Fitting a helical minibinder to a Micromonospora flavin reductase

A binder for this site on a flavin reductase from Micromonospora must cover a largely nonpolar helical surface while accommodating the charged and polar groups around it. Burying nonpolar surface is generally favorable, but a polar group that loses its water needs another partner. The starting design is a helical minibinder of 77 residues.

Target sequence: MERLAEHAPATPDWTCGTCGADWPCAPKRARLLTEYGTDRPMLSVYLGACLAAAVEDLHAPGPTSLQDRFLGWLPRRPRDPASPPPT

Starting binder sequence: NNPFEIVTKSIIDLLEDVAEELEEQGREEAARDPKEVLAIAKNDYRIIRKTGSEEVGRILFRSLRRKMLAKVKKHRQ

Structure prediction before any mutation:
Amino acid sequence: MERLAEHAPATPDWTCGTCGADWPCAPKRARLLTEYGTDRPMLSVYLGACLAAAVEDLHAPGPTSLQDRFLGWLPRRPRDPASPPPT
Amino acid sequence: NNPFEIVTKSIIDLLEDVAEELEEQGREEAARDPKEVLAIAKNDYRIIRKTGSEEVGRILFRSLRRKMLAKVKKHRQ
Repeated sequence: MERLAEHAPATPDWTCGTCGADWPCAPKRARLLTEYGTDRPMLSVYLGACLAAAVEDLHAPGPTSLQDRFLGWLPRRPRDPASPPPT
Repeated sequence: NNPFEIVTKSIIDLLEDVAEELEEQGREEAARDPKEVLAIAKNDYRIIRKTGSEEVGRILFRSLRRKMLAKVKKHRQ
């Protein structure tokens, strides 16, 4: 079985060790959503920890751009459907 | 301008959302660790803003990062 390090980040560059794109690459993003399923809170914590490591490894772009790269692709938390505005 | 102020605020926002979602799901025990890290992050953020020091921010952020990684490793088990 040759599935070790599949789409894992190559630090300190934070490129995907499998496809060479900036990590998290599109295949990894899809796999993370599948693997965590409805456990979105734990996925957010994991990516936050990765962001923290990447901020020290990648001095440019700045922390706002890295925040978007690591966390910005996550689906938004579900909202109640069509809650009426206060009256 | 302090990158550690910016990223620490991002961690606070992240952990607030995580804790709120876990509580909404009735998962109070699962919310305990994120809330612990959140409290530390809020205190670190206050210190970073008061001092305006990038070196203080770096030191506090490294400690915060270790705590986050420890919690993730615990939950992956």

All structures and shifts in binding described here come from computation on predicted interfaces, and none has been measured. Each trial changes only the binder and is compared with the reference, meaning the best design so far.

The first trial puts asparagine in place of Ser10, a first-helix residue that lies against target Gln67 and hydrogen-bonds to it. The change is predicted to leave binding about the same. Asn10 makes both contacts too, so one small polar side chain seems to stand in for the other. The reference keeps serine.

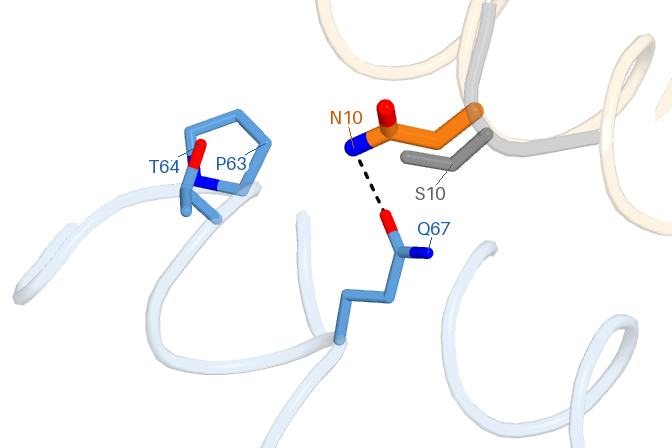
Asparagine in place of Ser10 near target Pro63, Thr64 and Gln67, with the old side chain gray, the new one orange and target residues blue. The close-ups each come from a single predicted structure, whose polar contacts are dashed; the text counts only contacts that most of the models share.

The second trial puts glycine in place of His75, which rests on target Met42 from the binder's third helix. Predicted binding resembles that of the reference. Gly75 has no lasting contact with the target, suggesting that the lost packing contributes little here. Histidine stays.

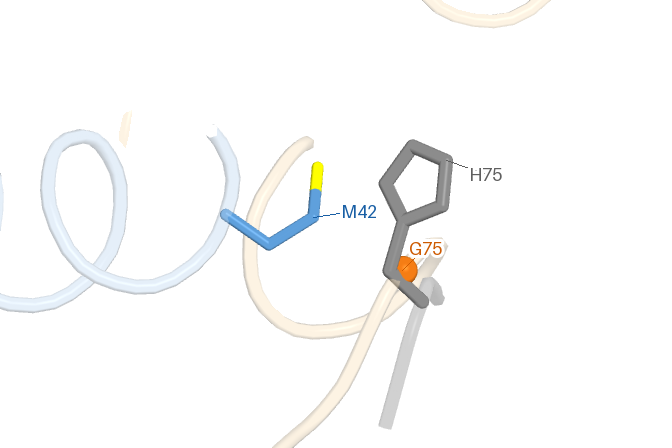
Glycine in place of His75, beside target Met42.

Next comes glutamate in place of Asp17, which only grazes target Arg77. The target is expected to be bound about as well as before. The longer side chain forms a salt bridge with target Arg40, but the cost of ordering and desolvating the pair may cancel the attraction. The change is not kept.

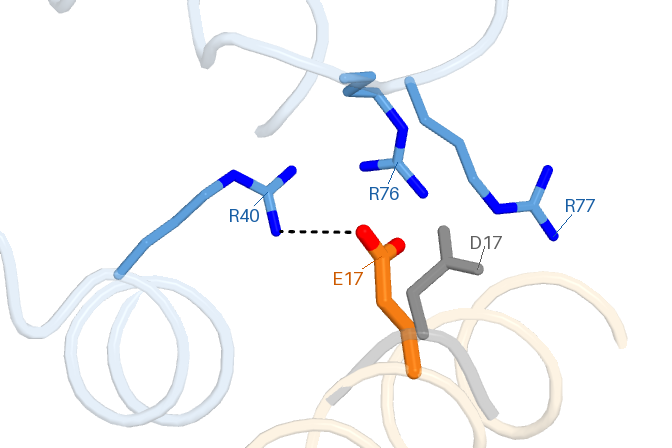
Glutamate in place of Asp17, with target Arg40, Arg76 and Arg77.

The fourth trial puts tryptophan in place of Glu20, the salt-bridge partner of target Arg77. This makes little difference to predicted binding. Trp20 lies against target Pro86 instead, perhaps trading one loop contact for another of similar worth. The reference keeps glutamate.

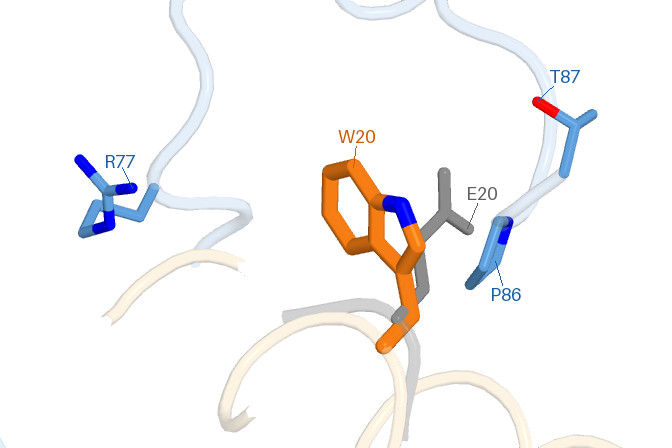
Tryptophan in place of Glu20, with target Arg77, Pro86 and Thr87.

Near the binder's C terminus, the fifth trial puts histidine in place of Arg76, which brushes target Tyr46. Computed binding is close to that of the reference. His76 meets target Tyr36 and hydrogen-bonds to it, though at this edge of the interface water may serve equally well. Arginine stays.

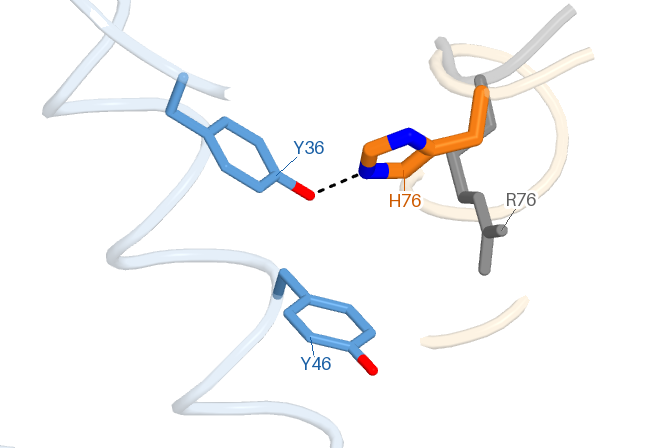
Histidine in place of binder Arg76, with target Tyr36 and Tyr46.

The sixth trial combines lysine in place of Glu36, asparagine in place of Phe61 and arginine in place of Lys67. Of the old residues, only Phe61 has a steady partner, target Ala52. The target is predicted to be bound far less well, and the variant is set aside. No reliable bound arrangement emerges, so contacts cannot explain the loss or assign it to one change.

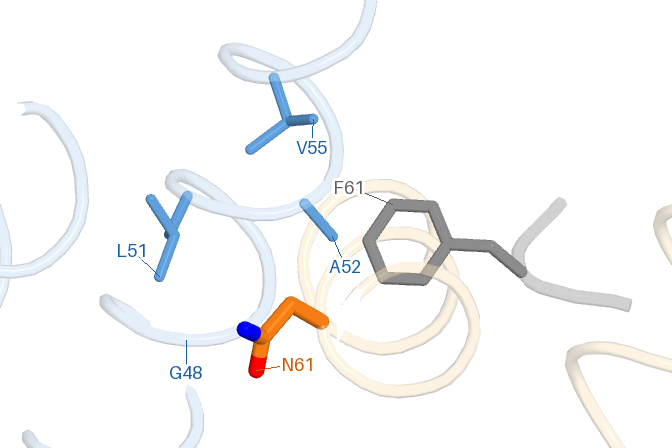
Asparagine in place of Phe61, with the variant laid onto the reference pose near target Gly48, Leu51, Ala52 and Val55.

The seventh trial puts isoleucine in place of Ser10, the hydrogen-bond partner of target Gln67. The change is predicted to strengthen binding. Ile10 gives up the hydrogen bond but lies against both Pro63 and Gln67 of the target, while binder Val7 exchanges target Leu51 for Pro63. Covering the proline ring with a branched hydrocarbon probably repays more than the polar contact does. This variant becomes the reference.

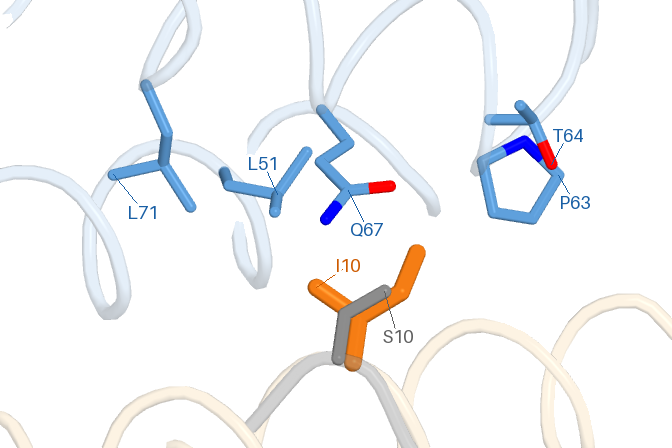
Isoleucine in place of Ser10, among target Leu51, Pro63, Gln67 and Leu71.

The eighth trial puts histidine in place of Ile6, leucine in place of Ile10 and leucine in place of Arg65. Both isoleucines touch target Pro63, with Ile10 also reaching Gln67. Arg65 crosses target Ala52 and Ala53 and pairs with Glu56. Predicted binding trails that of the reference, which stands. His6 and Leu10 keep the old partners, whereas Leu65 touches target Ala49 and Ala53 and cannot form the salt bridge. That loss, a more polar residue at position 6 or a different shape at position 10 could each be responsible.

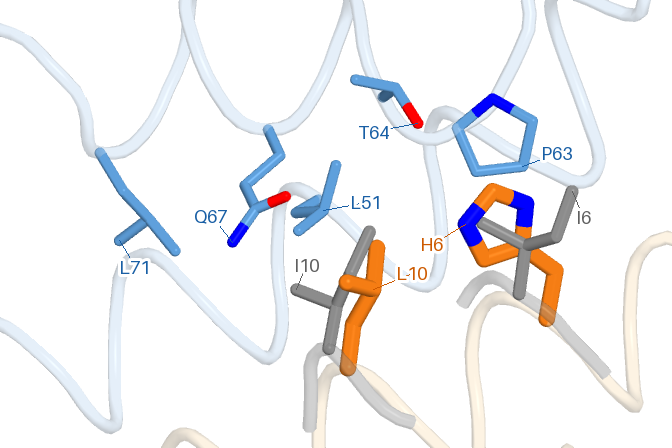
Leucine in place of Ile10 and histidine in place of Ile6, near target Pro63, Thr64 and Gln67.

The ninth trial puts methionine in place of Val7, asparagine in place of Ile10 and lysine in place of Arg62. On the target, Val7 touches Val55 and Pro63, Ile10 touches Pro63 and Gln67, and Arg62 touches Glu56. The target is expected to be bound much more weakly, and none of the changes is kept. Met7 and Lys62 retain their partners, while Asn10 hydrogen-bonds to Gln67 but leaves Pro63. Losing the isoleucine's packing plausibly accounts for part of the drop.

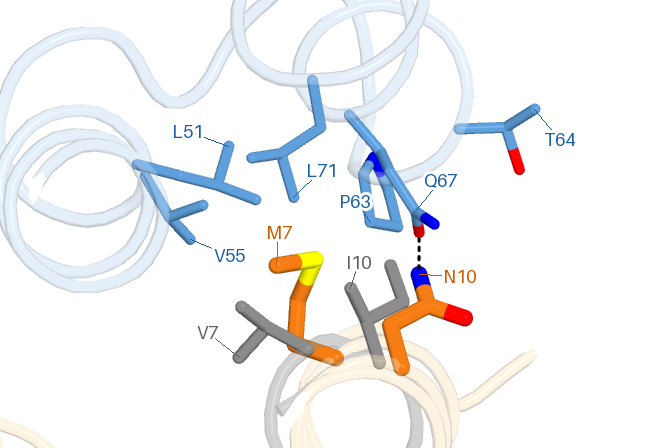
Methionine in place of Val7 and asparagine in place of Ile10, near target Val55, Pro63 and Gln67.

The tenth trial puts methionine in place of Ile6, which sits against target Pro63. Predicted binding is essentially unchanged. Met6 covers the same proline, so either nonpolar side chain appears adequate. Isoleucine stays.

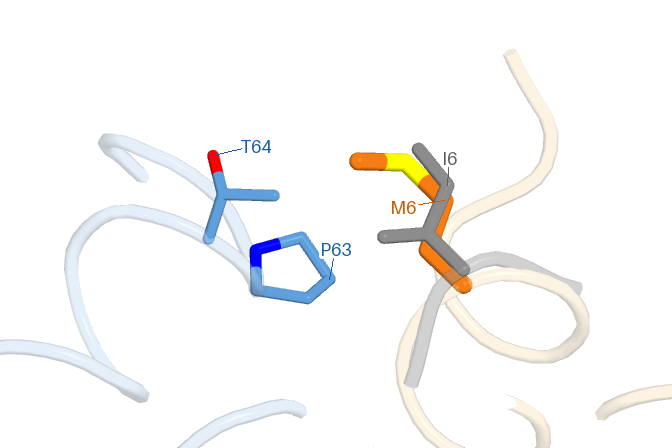
Methionine in place of Ile6, with target Pro63 and Thr64.

The eleventh trial tests methionine in place of Val7 alone, at the contact with target Val55 and Pro63. Modelled binding resembles that of the reference, which keeps valine. Met7 holds both partners and adds target Leu51, a gain perhaps offset by immobilizing a flexible chain. By itself, this change does not reproduce the ninth trial's loss.

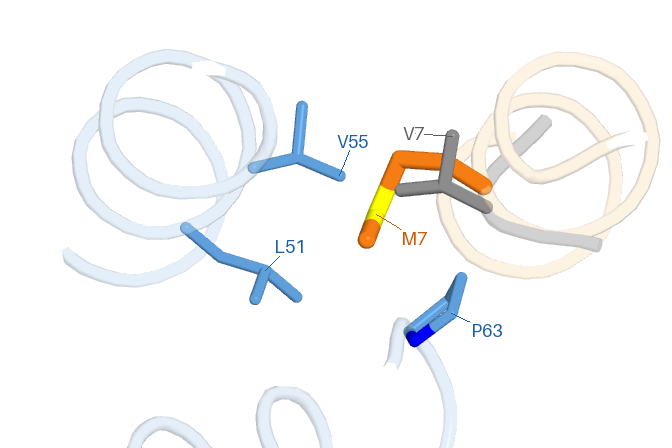
Methionine in place of Val7, with target Leu51, Val55 and Pro63.

The twelfth trial puts asparagine in place of Phe61, whose ring rests on target Ala52. The target is predicted to be bound far better, and the variant becomes the reference. Asn61 stays against Ala52 and hydrogen-bonds to its backbone. Binder Phe4, Val7 and Arg58 gain contacts with target Val55, Leu51 and Glu56 respectively, although Val7 leaves target Pro63 and binder Arg65 loses its salt bridge. Alanine shields its backbone poorly, so a small amide may reach it while letting neighboring residues settle closer. The sixth trial's loss therefore probably involves its other changes or its different background.

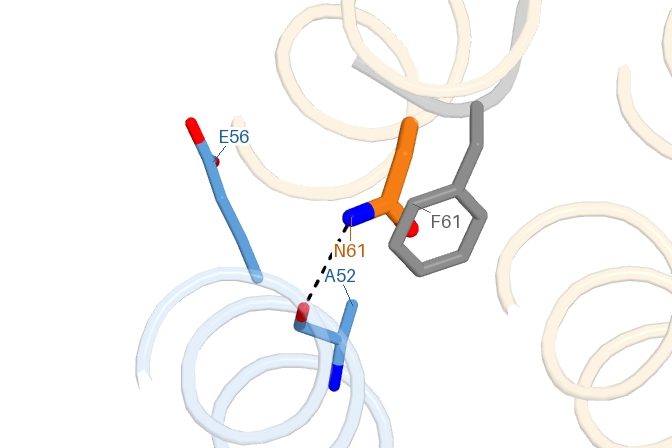
Asparagine in place of Phe61, with target Ala52 and Glu56.

The thirteenth trial puts tryptophan in place of Asn61, the partner of the target Ala52 backbone. The change is predicted to weaken binding greatly. Trp61 touches target Ala52 and Val55 without the hydrogen bond. Binder Phe4 loses target Val55 and Glu56, and binder Val7 loses target Leu51, although the Arg65 salt bridge returns. As with phenylalanine, a bulky ring seems to obstruct the neighboring packing. Asparagine stays.

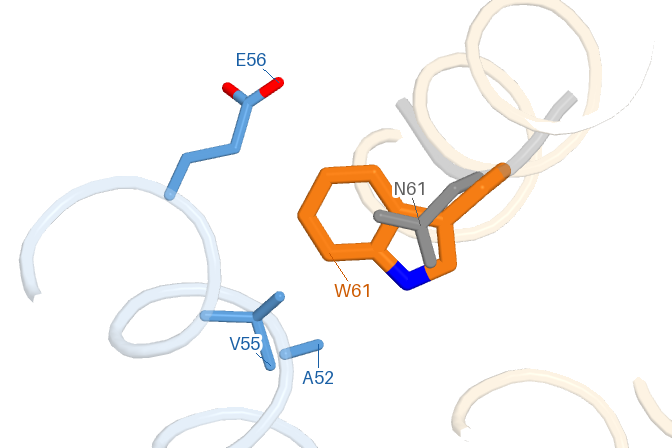
Tryptophan in place of Asn61, with the old binder laid onto the new pose near target Ala52, Val55 and Glu56.

The fourteenth trial puts phenylalanine in place of Pro3, methionine in place of Ile10 and asparagine in place of His75. Pro3 touches target Pro63, Ile10 touches target Pro63 and Gln67, and His75 rests on target Met42 while now hydrogen-bonding to Asp39. Predicted binding falls below that of the reference, which stands. All those contacts persist, and Phe3 adds target His59 and Gly62 while Met10 adds target Thr64. A salt bridge from binder Asp17 to target Arg77 disappears, but the contacts do not clearly explain the result.

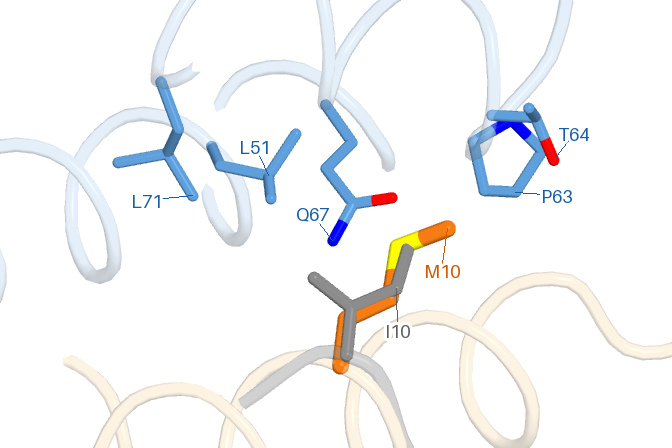
Methionine in place of Ile10, near target Pro63, Thr64 and Gln67.

The fifteenth trial puts leucine in place of Ile11, aspartate in place of Arg27 and isoleucine in place of Lys71. Ile11 only skims target Gly48 and Ala52, and the other two have no steady partner in the reference. The target is expected to be bound better, and all three changes are carried forward. Leu11 settles on target Gly48, Ile71 covers target Met42 and Val45, and binder Leu14 also gains Val45. Asp27, in a loop, makes no lasting contact, and the Asp17 salt bridge is again lost. Fuller nonpolar coverage is the likely benefit, though no single change can take the credit.

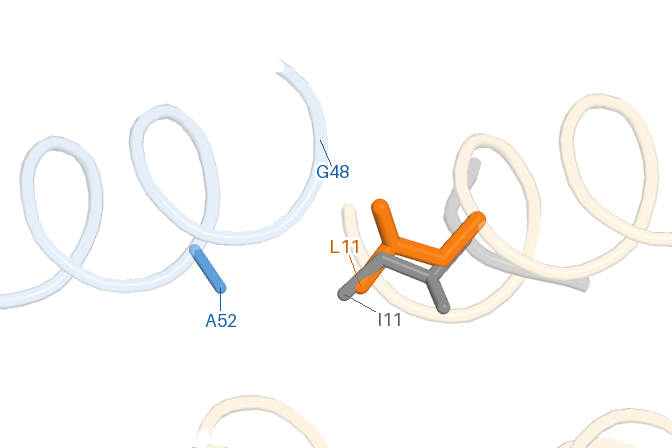
Leucine in place of Ile11, with target Gly48 and Ala52.

The sixteenth trial puts lysine in place of Glu16, lysine in place of Glu36 and phenylalanine in place of Asp44. None of these acidic residues consistently touches the target. Together the changes are predicted to weaken binding greatly, and they are not kept. There is no dependable model of the complex to inspect. The shift toward positive charge or a disturbance of the binder's fold may matter. Lys36 also appears in the sixth trial, but is never tested alone.

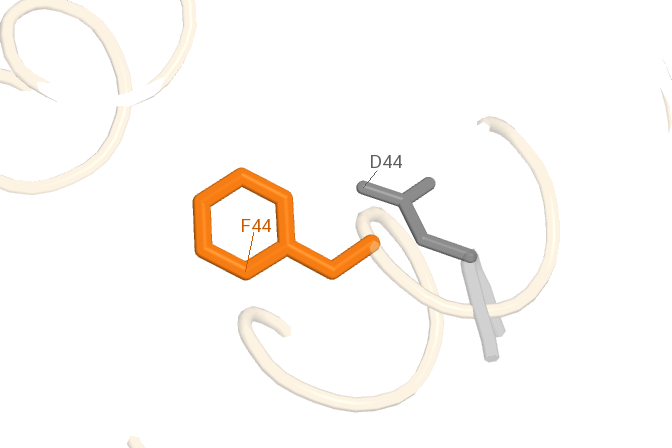
Phenylalanine in place of Asp44, with the variant laid onto the reference pose and no target residue near enough to draw.

The best design overall is that of the fifteenth trial, which is predicted to bind far better than the start and has a confidently modelled interface. It carries Ile10, Leu11, Asp27, Asn61 and Ile71.

Final binder sequence: NNPFEIVTKILIDLLEDVAEELEEQGDEEAARDPKEVLAIAKNDYRIIRKTGSEEVGRILNRSLRRKMLAIVKKHRQ

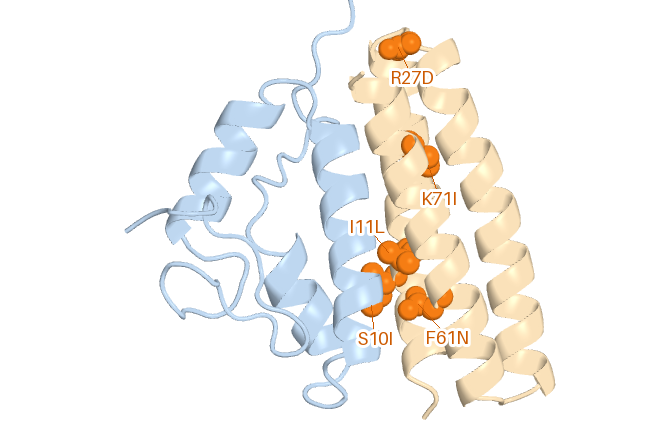
The final complex, with the target pale blue, the binder pale orange and side chains that differ from the start as orange spheres.

The predictions favor a binder that lays mostly nonpolar side chains from its first and third helices along this site. Binder Phe4, Ile6, Val7 and Ile10 cover the region of target Leu51, Val55 and Pro63, with isoleucine preferred to serine or asparagine at position 10. Binder Leu11, Leu14, Val18, Met68, Leu69, Ile71 and Val72 cover the target helix from Pro41 to Ala49. At binder position 61 the preference is for a small amide that reaches the backbone of target Ala52. At the margins, binder Arg58 and Arg62 meet target Glu56, and binder His75 and Arg76 meet target Asp39.

The predictions argue most clearly against a large aromatic ring at position 61, and more tentatively against replacing the binder's acidic residues away from the interface. They show little reward for new polar contacts at the rim, or for methionine at positions 6 and 7, where a branched side chain already fits.